# Fitting a minibinder to the strands and loops of a MaoC-like protein

The surface covered by this 74-residue minibinder was a patch of beta strands and adjoining loops on a bacterial MaoC-like domain-containing protein. It had a small hydrophobic centre and a rim of charged side chains.

Target sequence: MKYFEDFVLGEIEKVGEYYLTQEEIIEYAGKWDPHFFHIDPEAAEKSLFQGLTAAGTHLMAITVLHLVTHQPRVAVLAGLGWDEVRFLGPARPGDTLTLFRECLEVRSSASKPDRGVVKNRLTLSNQKGHPVLNYVDTLLVAKSSGL

Starting binder sequence: GKSKYKFTPEERAILRAAIKIAREEDVDPDEVAALLKEAAKDHPNLRALVEEFGGKPVDLVTLLFIYARREDKQ

This is the structural model for those sequences.
Amino acid sequence: MKYFEDFVLGEIEKVGEYYLTQEEIIEYAGKWDPHFFHIDPEAAEKSLFQGLTAAGTHLMAITVLHLVTHQPRVAVLAGLGWDEVRFLGPARPGDTLTLFRECLEVRSSASKPDRGVVKNRLTLSNQKGHPVLNYVDTLLVAKSSGL
Amino acid sequence: GKSKYKFTPEERAILRAAIKIAREEDVDPDEVAALLKEAAKDHPNLRALVEEFGGKPVDLVTLLFIYARREDKQ
Repeated sequence: MKYFEDFVLGEIEKVGEYYLTQEEIIEYAGKWDPHFFHIDPEAAEKSLFQGLTAAGTHLMAITVLHLVTHQPRVAVLAGLGWDEVRFLGPARPGDTLTLFRECLEVRSSASKPDRGVVKNRLTLSNQKGHPVLNYVDTLLVAKSSGL
Repeated sequence: GKSKYKFTPEERAILRAAIKIAREEDVDPDEVAALLKEAAKDHPNLRALVEEFGGKPVDLVTLLFIYARREDKQ
């Protein structure tokens, strides 16, 4: 378990890798973001990125999967929000996406001594190392000293 | 807060040069990583970065973009 006290300001950690398939892009977007450029490979060729791309919310979901399953798991009490979400480039069928977590801020809670607030910057990059998604994730995290 | 690595002025110049290369079209991440690995021989903070993340060339390229963002925050 990774507790509040285990976060080191400025530390960068590789959290996971994800192979992105055409089938999952279409399945996700068919339900949640049915823009033609996310669901129809032939029609998507006429789009801005000239091919099928994953929905932005699909990329967010991929990052959440890795954040929750990465060992050691963070002792999360609650997600407090996302800020500065930027979609920086296309994610395509066959891409391998890598997630990095950077500790931006750690702040003890004065009113609740068993927990603190952690802000992390998340960068999801493709197989060329180019970022496709960046955002700030604010978490309420348990202290090990408060257990 | 500051990064885990405290780069020297010379190391920062090396990072800036590598970032310029990484932003170019058609750049192979293996080439960028090779540049950094060679430079790291004489620079202990770059060596530590390469030791931590150098198992995959693509990871070093992503780190260049992360550190570029930090430098822009001054």

The target's Ile12 and Phe100 formed that centre, beside Thr123 and Ser125. Its Lys14, Glu17, Glu102 and Arg121 lined the rim, and its loop from Gln127 to Pro131 marked one edge. The binder lay across the patch mainly through its fourth helix.

Each step made one or two substitutions in the template, the best design up to that point, and was judged against it. All the structures and effects on binding described here were computed, and none was measured in an experiment.

## 1. Lysine 20 to arginine

Changing lysine 20 to arginine left the modelled interaction about the same. Neither side chain made a lasting contact with the target from this position in the binder's first helix, and the starting design remained the template.

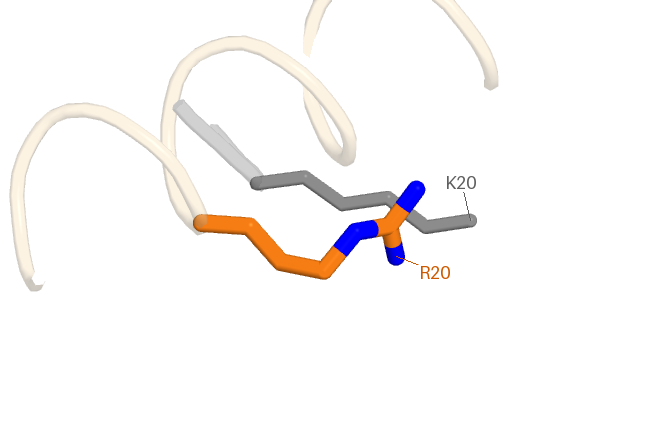
Lysine 20 to arginine, with the old side chain gray and the new one orange; target residues, blue in close-ups, are too distant to appear here. Each close-up shows one of several predicted models, with close polar atoms joined by dashes; the text goes by what most predictions agree on, which may be fewer bonds.

## 2. Aspartate 59 to methionine and valine 61 to tyrosine

With aspartate 59 changed to methionine and valine 61 to tyrosine, the design was expected to be a much weaker binder and was set aside. In the template's fourth helix, Asp59 formed a salt bridge with the target's Lys14 and touched its Phe100, while Val61 rested on the target's Gly129. The variant could not be placed reliably. Losing the charge pair or pushing a ring against the target loop might have hurt, but this step could not separate the two.

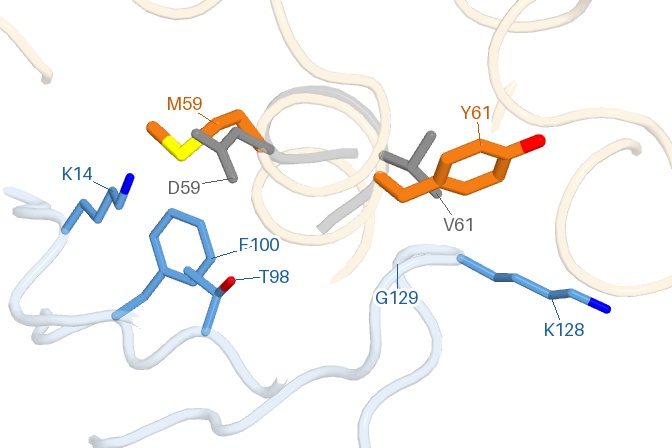
Aspartate 59 to methionine and valine 61 to tyrosine, with target Lys14, Phe100 and Gly129.

## 3. Aspartate 59 to phenylalanine and valine 61 to glycine

Taking aspartate 59 to phenylalanine and valine 61 to glycine made the modelled interaction much weaker, so the template stood. Again, no trustworthy arrangement emerged. Phenylalanine cannot pair with the target's Lys14, and glycine both destabilizes helices and removes the side chain that covered the target's Gly129. Either substitution could have contributed.

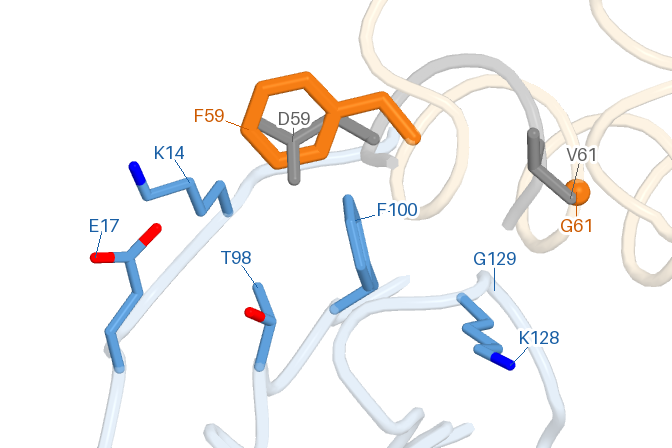
Aspartate 59 to phenylalanine and valine 61 to glycine, near target Lys14, Phe100 and Gly129.

## 4. Valine 58 to alanine

The substitution of valine 58 to alanine gave a design expected to be a stronger binder, and it became the template. From the fourth helix, valine had touched the target's Gln127 and Lys128, whereas alanine reached only Lys128. The binder's Arg70 also lost contact with the target's Ile12. Added contact therefore did not explain the gain. Alanine favors a helix more than beta-branched valine does, and it may have sat more easily against the loop.

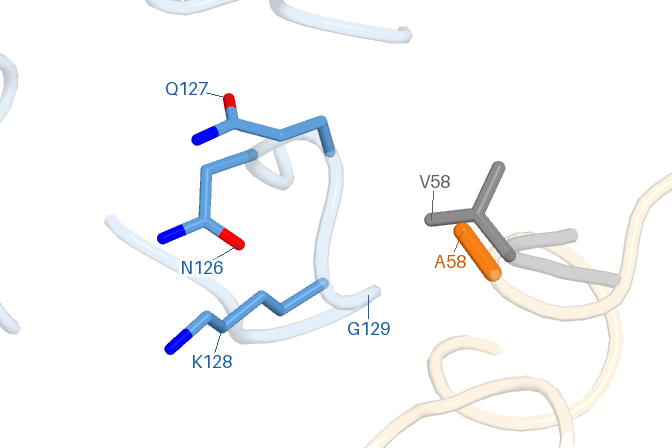
Valine 58 to alanine, beside target Gln127, Lys128 and Gly129.

## 5. Alanine 58 to leucine

Changing alanine 58 to leucine weakened the modelled interaction sharply, and alanine was kept. Alanine had rested against the target's Lys128, but the leucine variant had no dependable placement. Since leucine is comfortable in helices, its forked side chain more plausibly crowded the target loop.

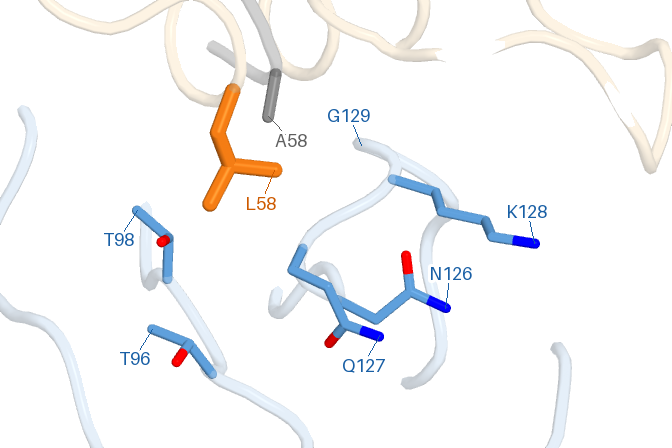
Alanine 58 to leucine, with target Thr98, Gln127 and Lys128.

## 6. Isoleucine 66 to glutamate and arginine 69 to glutamate

Together, isoleucine 66 to glutamate and arginine 69 to glutamate were expected to make a far weaker binder, and neither was retained. In the template's fourth helix, Ile66 covered the target's Ile12, Phe100 and Thr123, while Arg69 lay against the target's like-charged Arg121. An acid at 69 might have relieved that repulsion, but burying another in the hydrophobic centre probably cost more. The variant's position was too uncertain to check this.

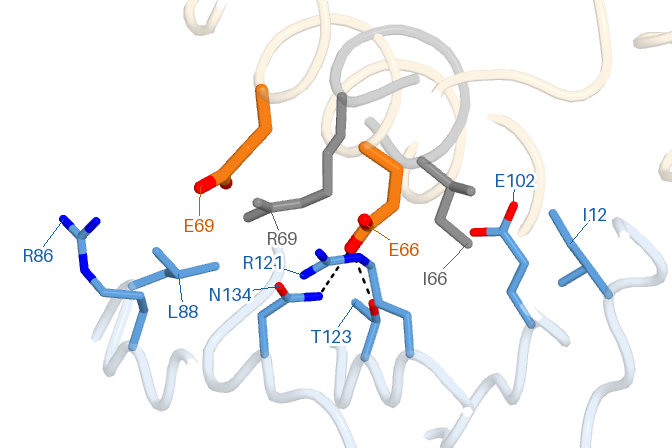
Isoleucine 66 to glutamate and arginine 69 to glutamate, with target Ile12, Glu102, Arg121 and Thr123.

## 7. Valine 61 to threonine and isoleucine 66 to methionine

Substituting valine 61 to threonine and isoleucine 66 to methionine made little difference to predicted binding, and the template was unchanged. Threonine, shaped much like valine, still met the target's Gly129, and methionine still covered its Ile12, Phe100 and Thr123. Preserving shape at one position and hydrophobicity at the other seemed sufficient. New contacts from binder Ser3 to target Ile12 and from binder Arg69 to target Asn134 brought no net gain.

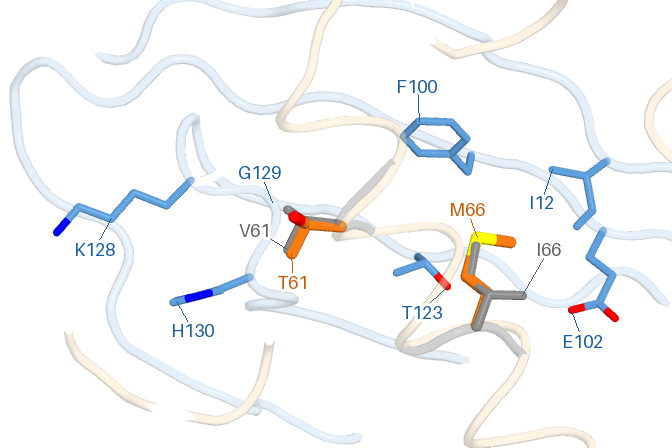
Valine 61 to threonine and isoleucine 66 to methionine, with target Ile12, Phe100, Thr123 and Gly129.

## 8. Aspartate 59 to tryptophan

On changing aspartate 59 to tryptophan, the modelled interaction held roughly steady, so aspartate stayed. Tryptophan gave up the salt bridge but still lay against the target's Lys14 and Phe100, and the binder's Ala58 now reached the target's Gln127. Its broad ring may have compensated for the lost charge pair. This tolerance cast suspicion on position 61 in steps 2 and 3, although those substitutions were never tested singly.

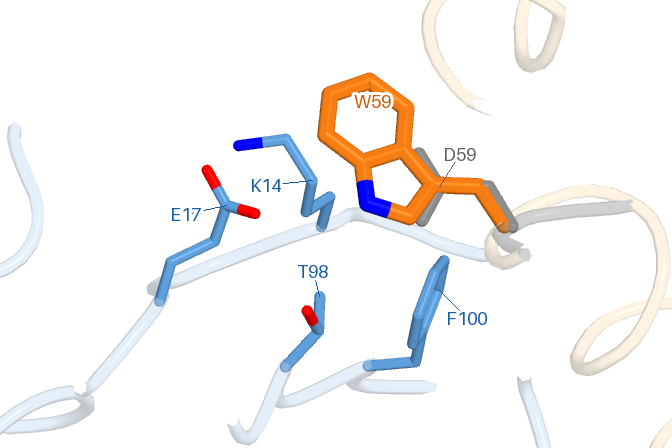
Aspartate 59 to tryptophan, with target Lys14, Glu17, Thr98 and Phe100.

## 9. Lysine 4 to valine and aspartate 28 to glutamate

With lysine 4 changed to valine and aspartate 28 to glutamate, the modelled interaction got stronger, and both entered the template. Neither of the original binder loop residues had steadily engaged the target. Val4 now leaned on the target's Glu11, while Glu28 only grazed its Lys128, and the binder's Phe53 lost contact with the target's Ile12. The new foothold near the binder's amino terminus was a plausible explanation, but the credit belonged to the pair.

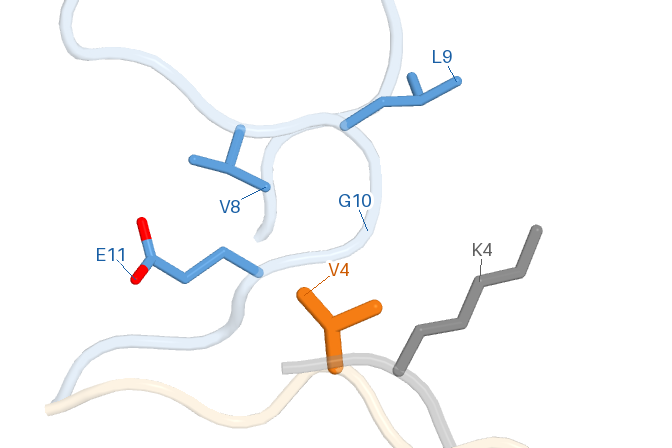
Lysine 4 to valine, alongside target Val8, Leu9, Gly10 and Glu11.

## 10. Threonine 62 to tryptophan and isoleucine 66 to asparagine

The design carrying threonine 62 to tryptophan and isoleucine 66 to asparagine was expected to be a much weaker binder and was dropped. From the fourth helix, Thr62 had hydrogen bonded to the target's Ser125 and the backbone of its Gly129. Tryptophan spread farther across the patch but made neither bond. Asparagine exchanged isoleucine's hydrophobic contacts for a hydrogen bond to the target's Glu102, and the binder's Arg70 lost its bond to the target's Gly10 backbone. Wider coverage apparently could not replace well-matched chemistry.

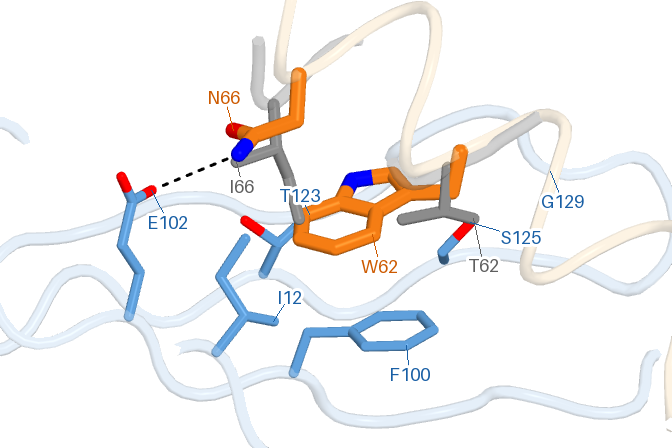
Threonine 62 to tryptophan and isoleucine 66 to asparagine, with target Ile12, Phe100, Glu102 and Ser125.

## 11. Alanine 58 to leucine and arginine 69 to lysine

Combining alanine 58 to leucine with arginine 69 to lysine made the modelled interaction far weaker, and the template stood. Its Ala58 touched the target's Lys128 and its Arg69 the target's Arg121, but the variant gave no reliable complex for comparison. Leucine alone had done similar damage in step 5, making it the likelier cause.

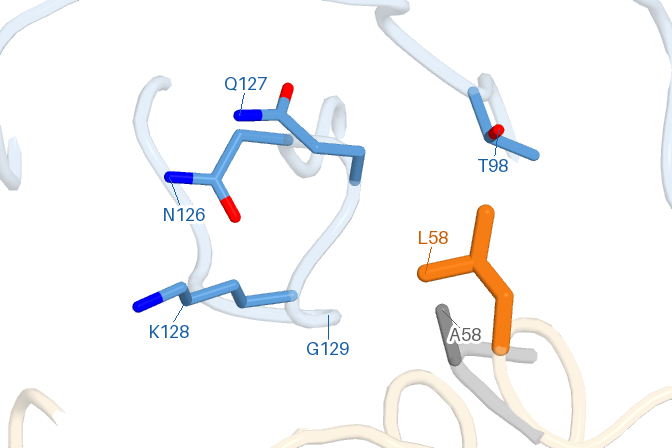
Alanine 58 to leucine, next to target Gln127, Lys128 and Gly129.

## 12. Alanine 58 to glutamine

Taking alanine 58 to glutamine left predicted binding essentially level, and alanine remained. Glutamine kept the contact with the target's Lys128 and added its Gln127. Size alone thus could not explain this position. A flexible polar chain may find room where branched, hydrophobic valine and leucine fit less well.

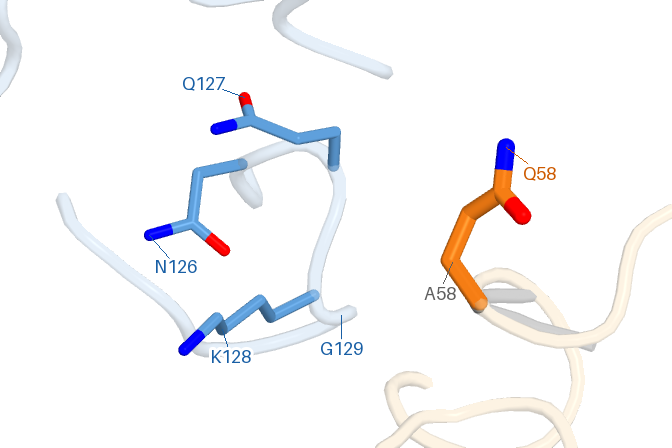
Alanine 58 to glutamine, with target Asn126, Gln127, Lys128 and Gly129.

## 13. Lysine 2 to histidine and leucine 63 to glutamine

Lysine 2 to histidine, paired with leucine 63 to glutamine, scarcely altered the modelled interaction and was not carried forward. Histidine lost lysine's faint contacts with the target's Glu11 and Ile12. In the fourth helix, leucine had rested on the target's Ile12, whereas glutamine merely brushed Ile12 and Phe100. The binder's Ile66 and Tyr67 also lost some contact, perhaps offset by gains at its Val4 and Phe53.

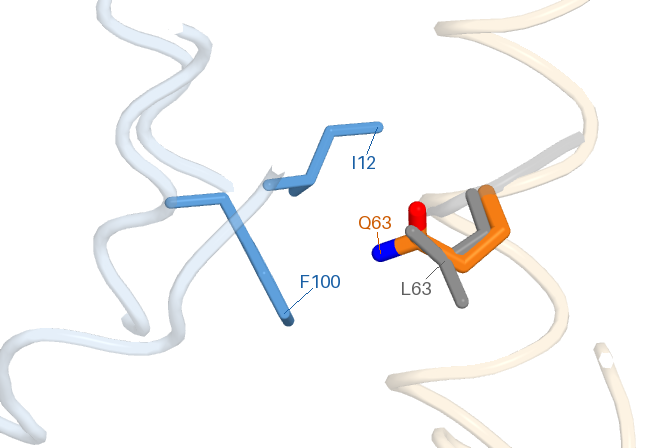
Leucine 63 to glutamine, with target Ile12 and Phe100.

## 14. Alanine 58 to valine and leucine 63 to phenylalanine

After changing alanine 58 to valine and leucine 63 to phenylalanine, the design was expected to be a far weaker binder and was discarded. Valine again touched the target's Gln127 as well as Lys128, and phenylalanine took over leucine's contact with its Ile12. However, the binder's Thr62 lost its hydrogen bonds to the target's Ser125 and Gly129, suggesting that the added bulk had shifted the helix. Valine had already fared worse than alanine, so phenylalanine's share was unclear.

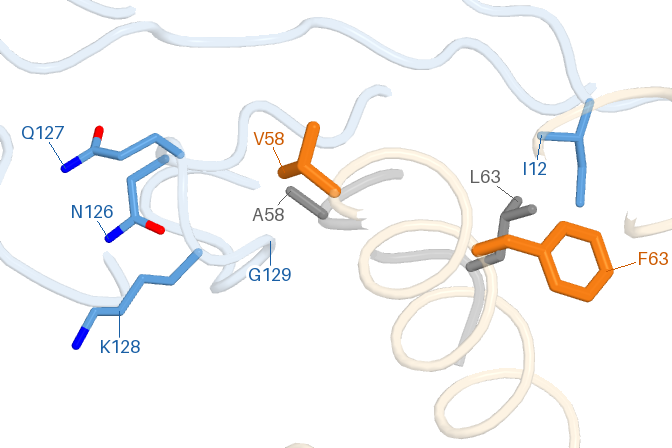
Alanine 58 to valine and leucine 63 to phenylalanine, with target Ile12, Gln127 and Lys128.

## 15. Lysine 73 to arginine

The substitution of lysine 73 to arginine was expected to bind about equally well, and lysine stayed. At the end of the fourth helix, both side chains formed a salt bridge with the target's Glu84 while lying near its positive Arg121, so the balance of charges was preserved.

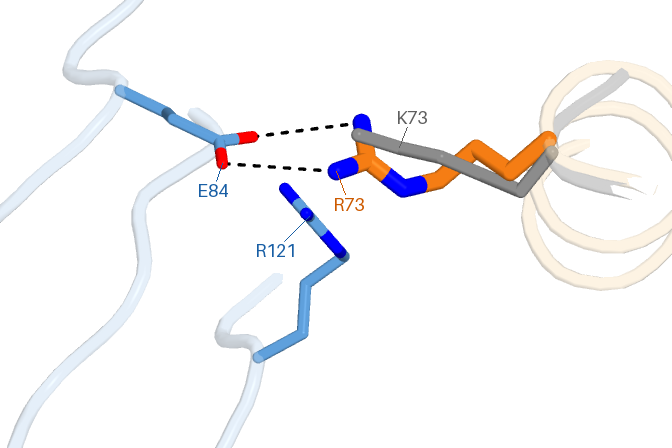
Lysine 73 to arginine, with target Glu84 and Arg121.

## 16. Lysine 56 to glycine and phenylalanine 65 to tyrosine

Changing lysine 56 to glycine and phenylalanine 65 to tyrosine made the modelled interaction weaker, and the template was kept. In the binder loop before the fourth helix, glycine removed a possible repulsion from the target's Lys14 but also a salt bridge to its Glu17. Tyrosine, like phenylalanine, lay against the target's His130 and Pro131. The bridge from binder Lys73 to target Glu84 vanished too. Lost charge pairs seemed the likelier cause, though neither substitution was isolated.

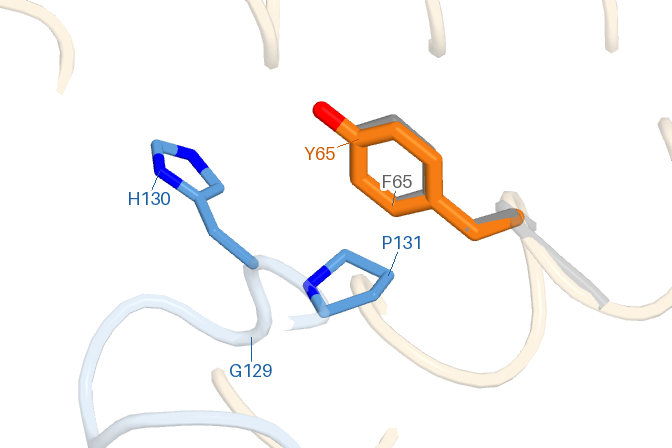
Phenylalanine 65 to tyrosine, with target Gly129, His130 and Pro131.

## 17. Glycine 1 to serine and serine 3 to glycine

With glycine 1 changed to serine and serine 3 to glycine, the design was expected to be a stronger binder and became the template. Position 1 only skimmed the target before and after. Ser3 had touched the target's Ile12 and hydrogen bonded to its backbone, whereas Gly3 made only glancing contact. Instead, the binder's Lys2 formed a backbone-to-backbone hydrogen bond with that isoleucine, which binder Phe53 also reached again, and binder Val4 met target Gly10. Glycine's flexibility may have let the terminus settle along the target strand, although the two substitutions were only tested together.

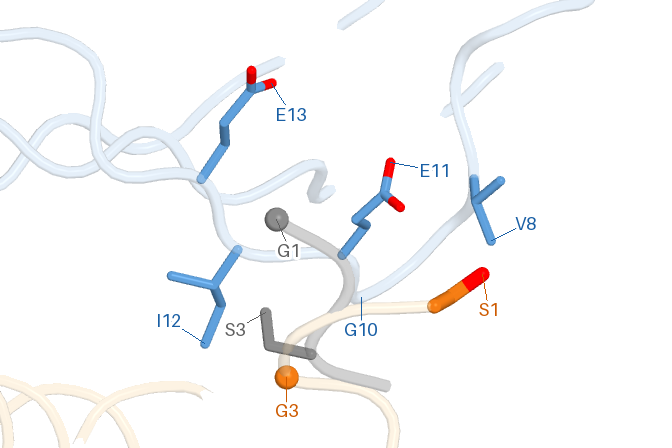
Glycine 1 to serine and serine 3 to glycine, with target Val8, Gly10, Glu11 and Ile12.

## 18. Lysine 2 to leucine

On substituting lysine 2 to leucine, the modelled interaction got weaker, so lysine was retained. Leucine pressed against the target's Ile12, but the backbone hydrogen bond to that residue disappeared. The binder's Gly3 bonded to the target's Gly10 backbone instead, while binder Val4 lost target Gly10 and Glu11, and binder Phe53 lost target Ile12. The hydrophobic side chain seemed to draw the terminus into a less favorable arrangement.

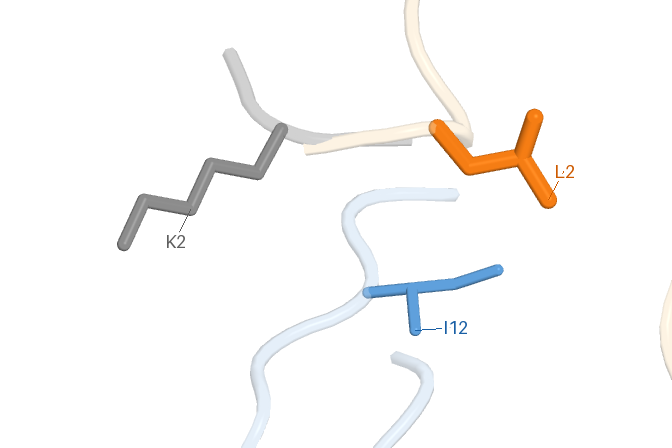
Lysine 2 to leucine beside target Ile12, with the old binder superimposed on the new pose.

## The final design and what this target wants

The best design came from step 17 and was expected to be a much stronger binder than the starting one. It carried glycine 1 to serine, serine 3 to glycine, lysine 4 to valine, aspartate 28 to glutamate and valine 58 to alanine, and its interface was predicted with confidence.

Final binder sequence: SKGVYKFTPEERAILRAAIKIAREEDVEPDEVAALLKEAAKDHPNLRALVEEFGGKPADLVTLLFIYARREDKQ

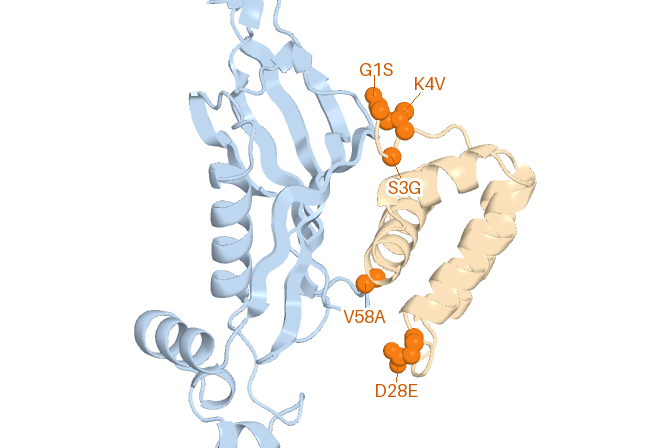
The whole final complex, with the target pale blue, the binder pale orange and the side chains that differ from the start as orange spheres.

The predictions favored a helix presenting hydrophobic side chains to the target's Ile12 and Phe100. Isoleucine or methionine served at binder position 66, supported by Phe53, Leu63 and Tyr67, while the binder's Phe65 covered the target's His130 and Pro131. Near the target loop, compact binder residues did well: alanine at 58, valine or threonine at 61, and a threonine at 62 that hydrogen bonded to the target's Ser125 and Gly129.

At the rim, the favored design paired binder Lys56 with target Glu17 and binder Arg70 with target Glu102, while position 59 accepted either aspartate or tryptophan. Its amino terminus added a backbone hydrogen bond and a valine contact along the target strand from Gly10 to Ile12.

The predictions argued against leucine or valine at binder position 58 and leucine at 2. Less certainly, because the evidence came from paired substitutions, they disfavored glutamate or asparagine at 66, aromatic bulk at 61 to 63, and glycine at 56 or 61.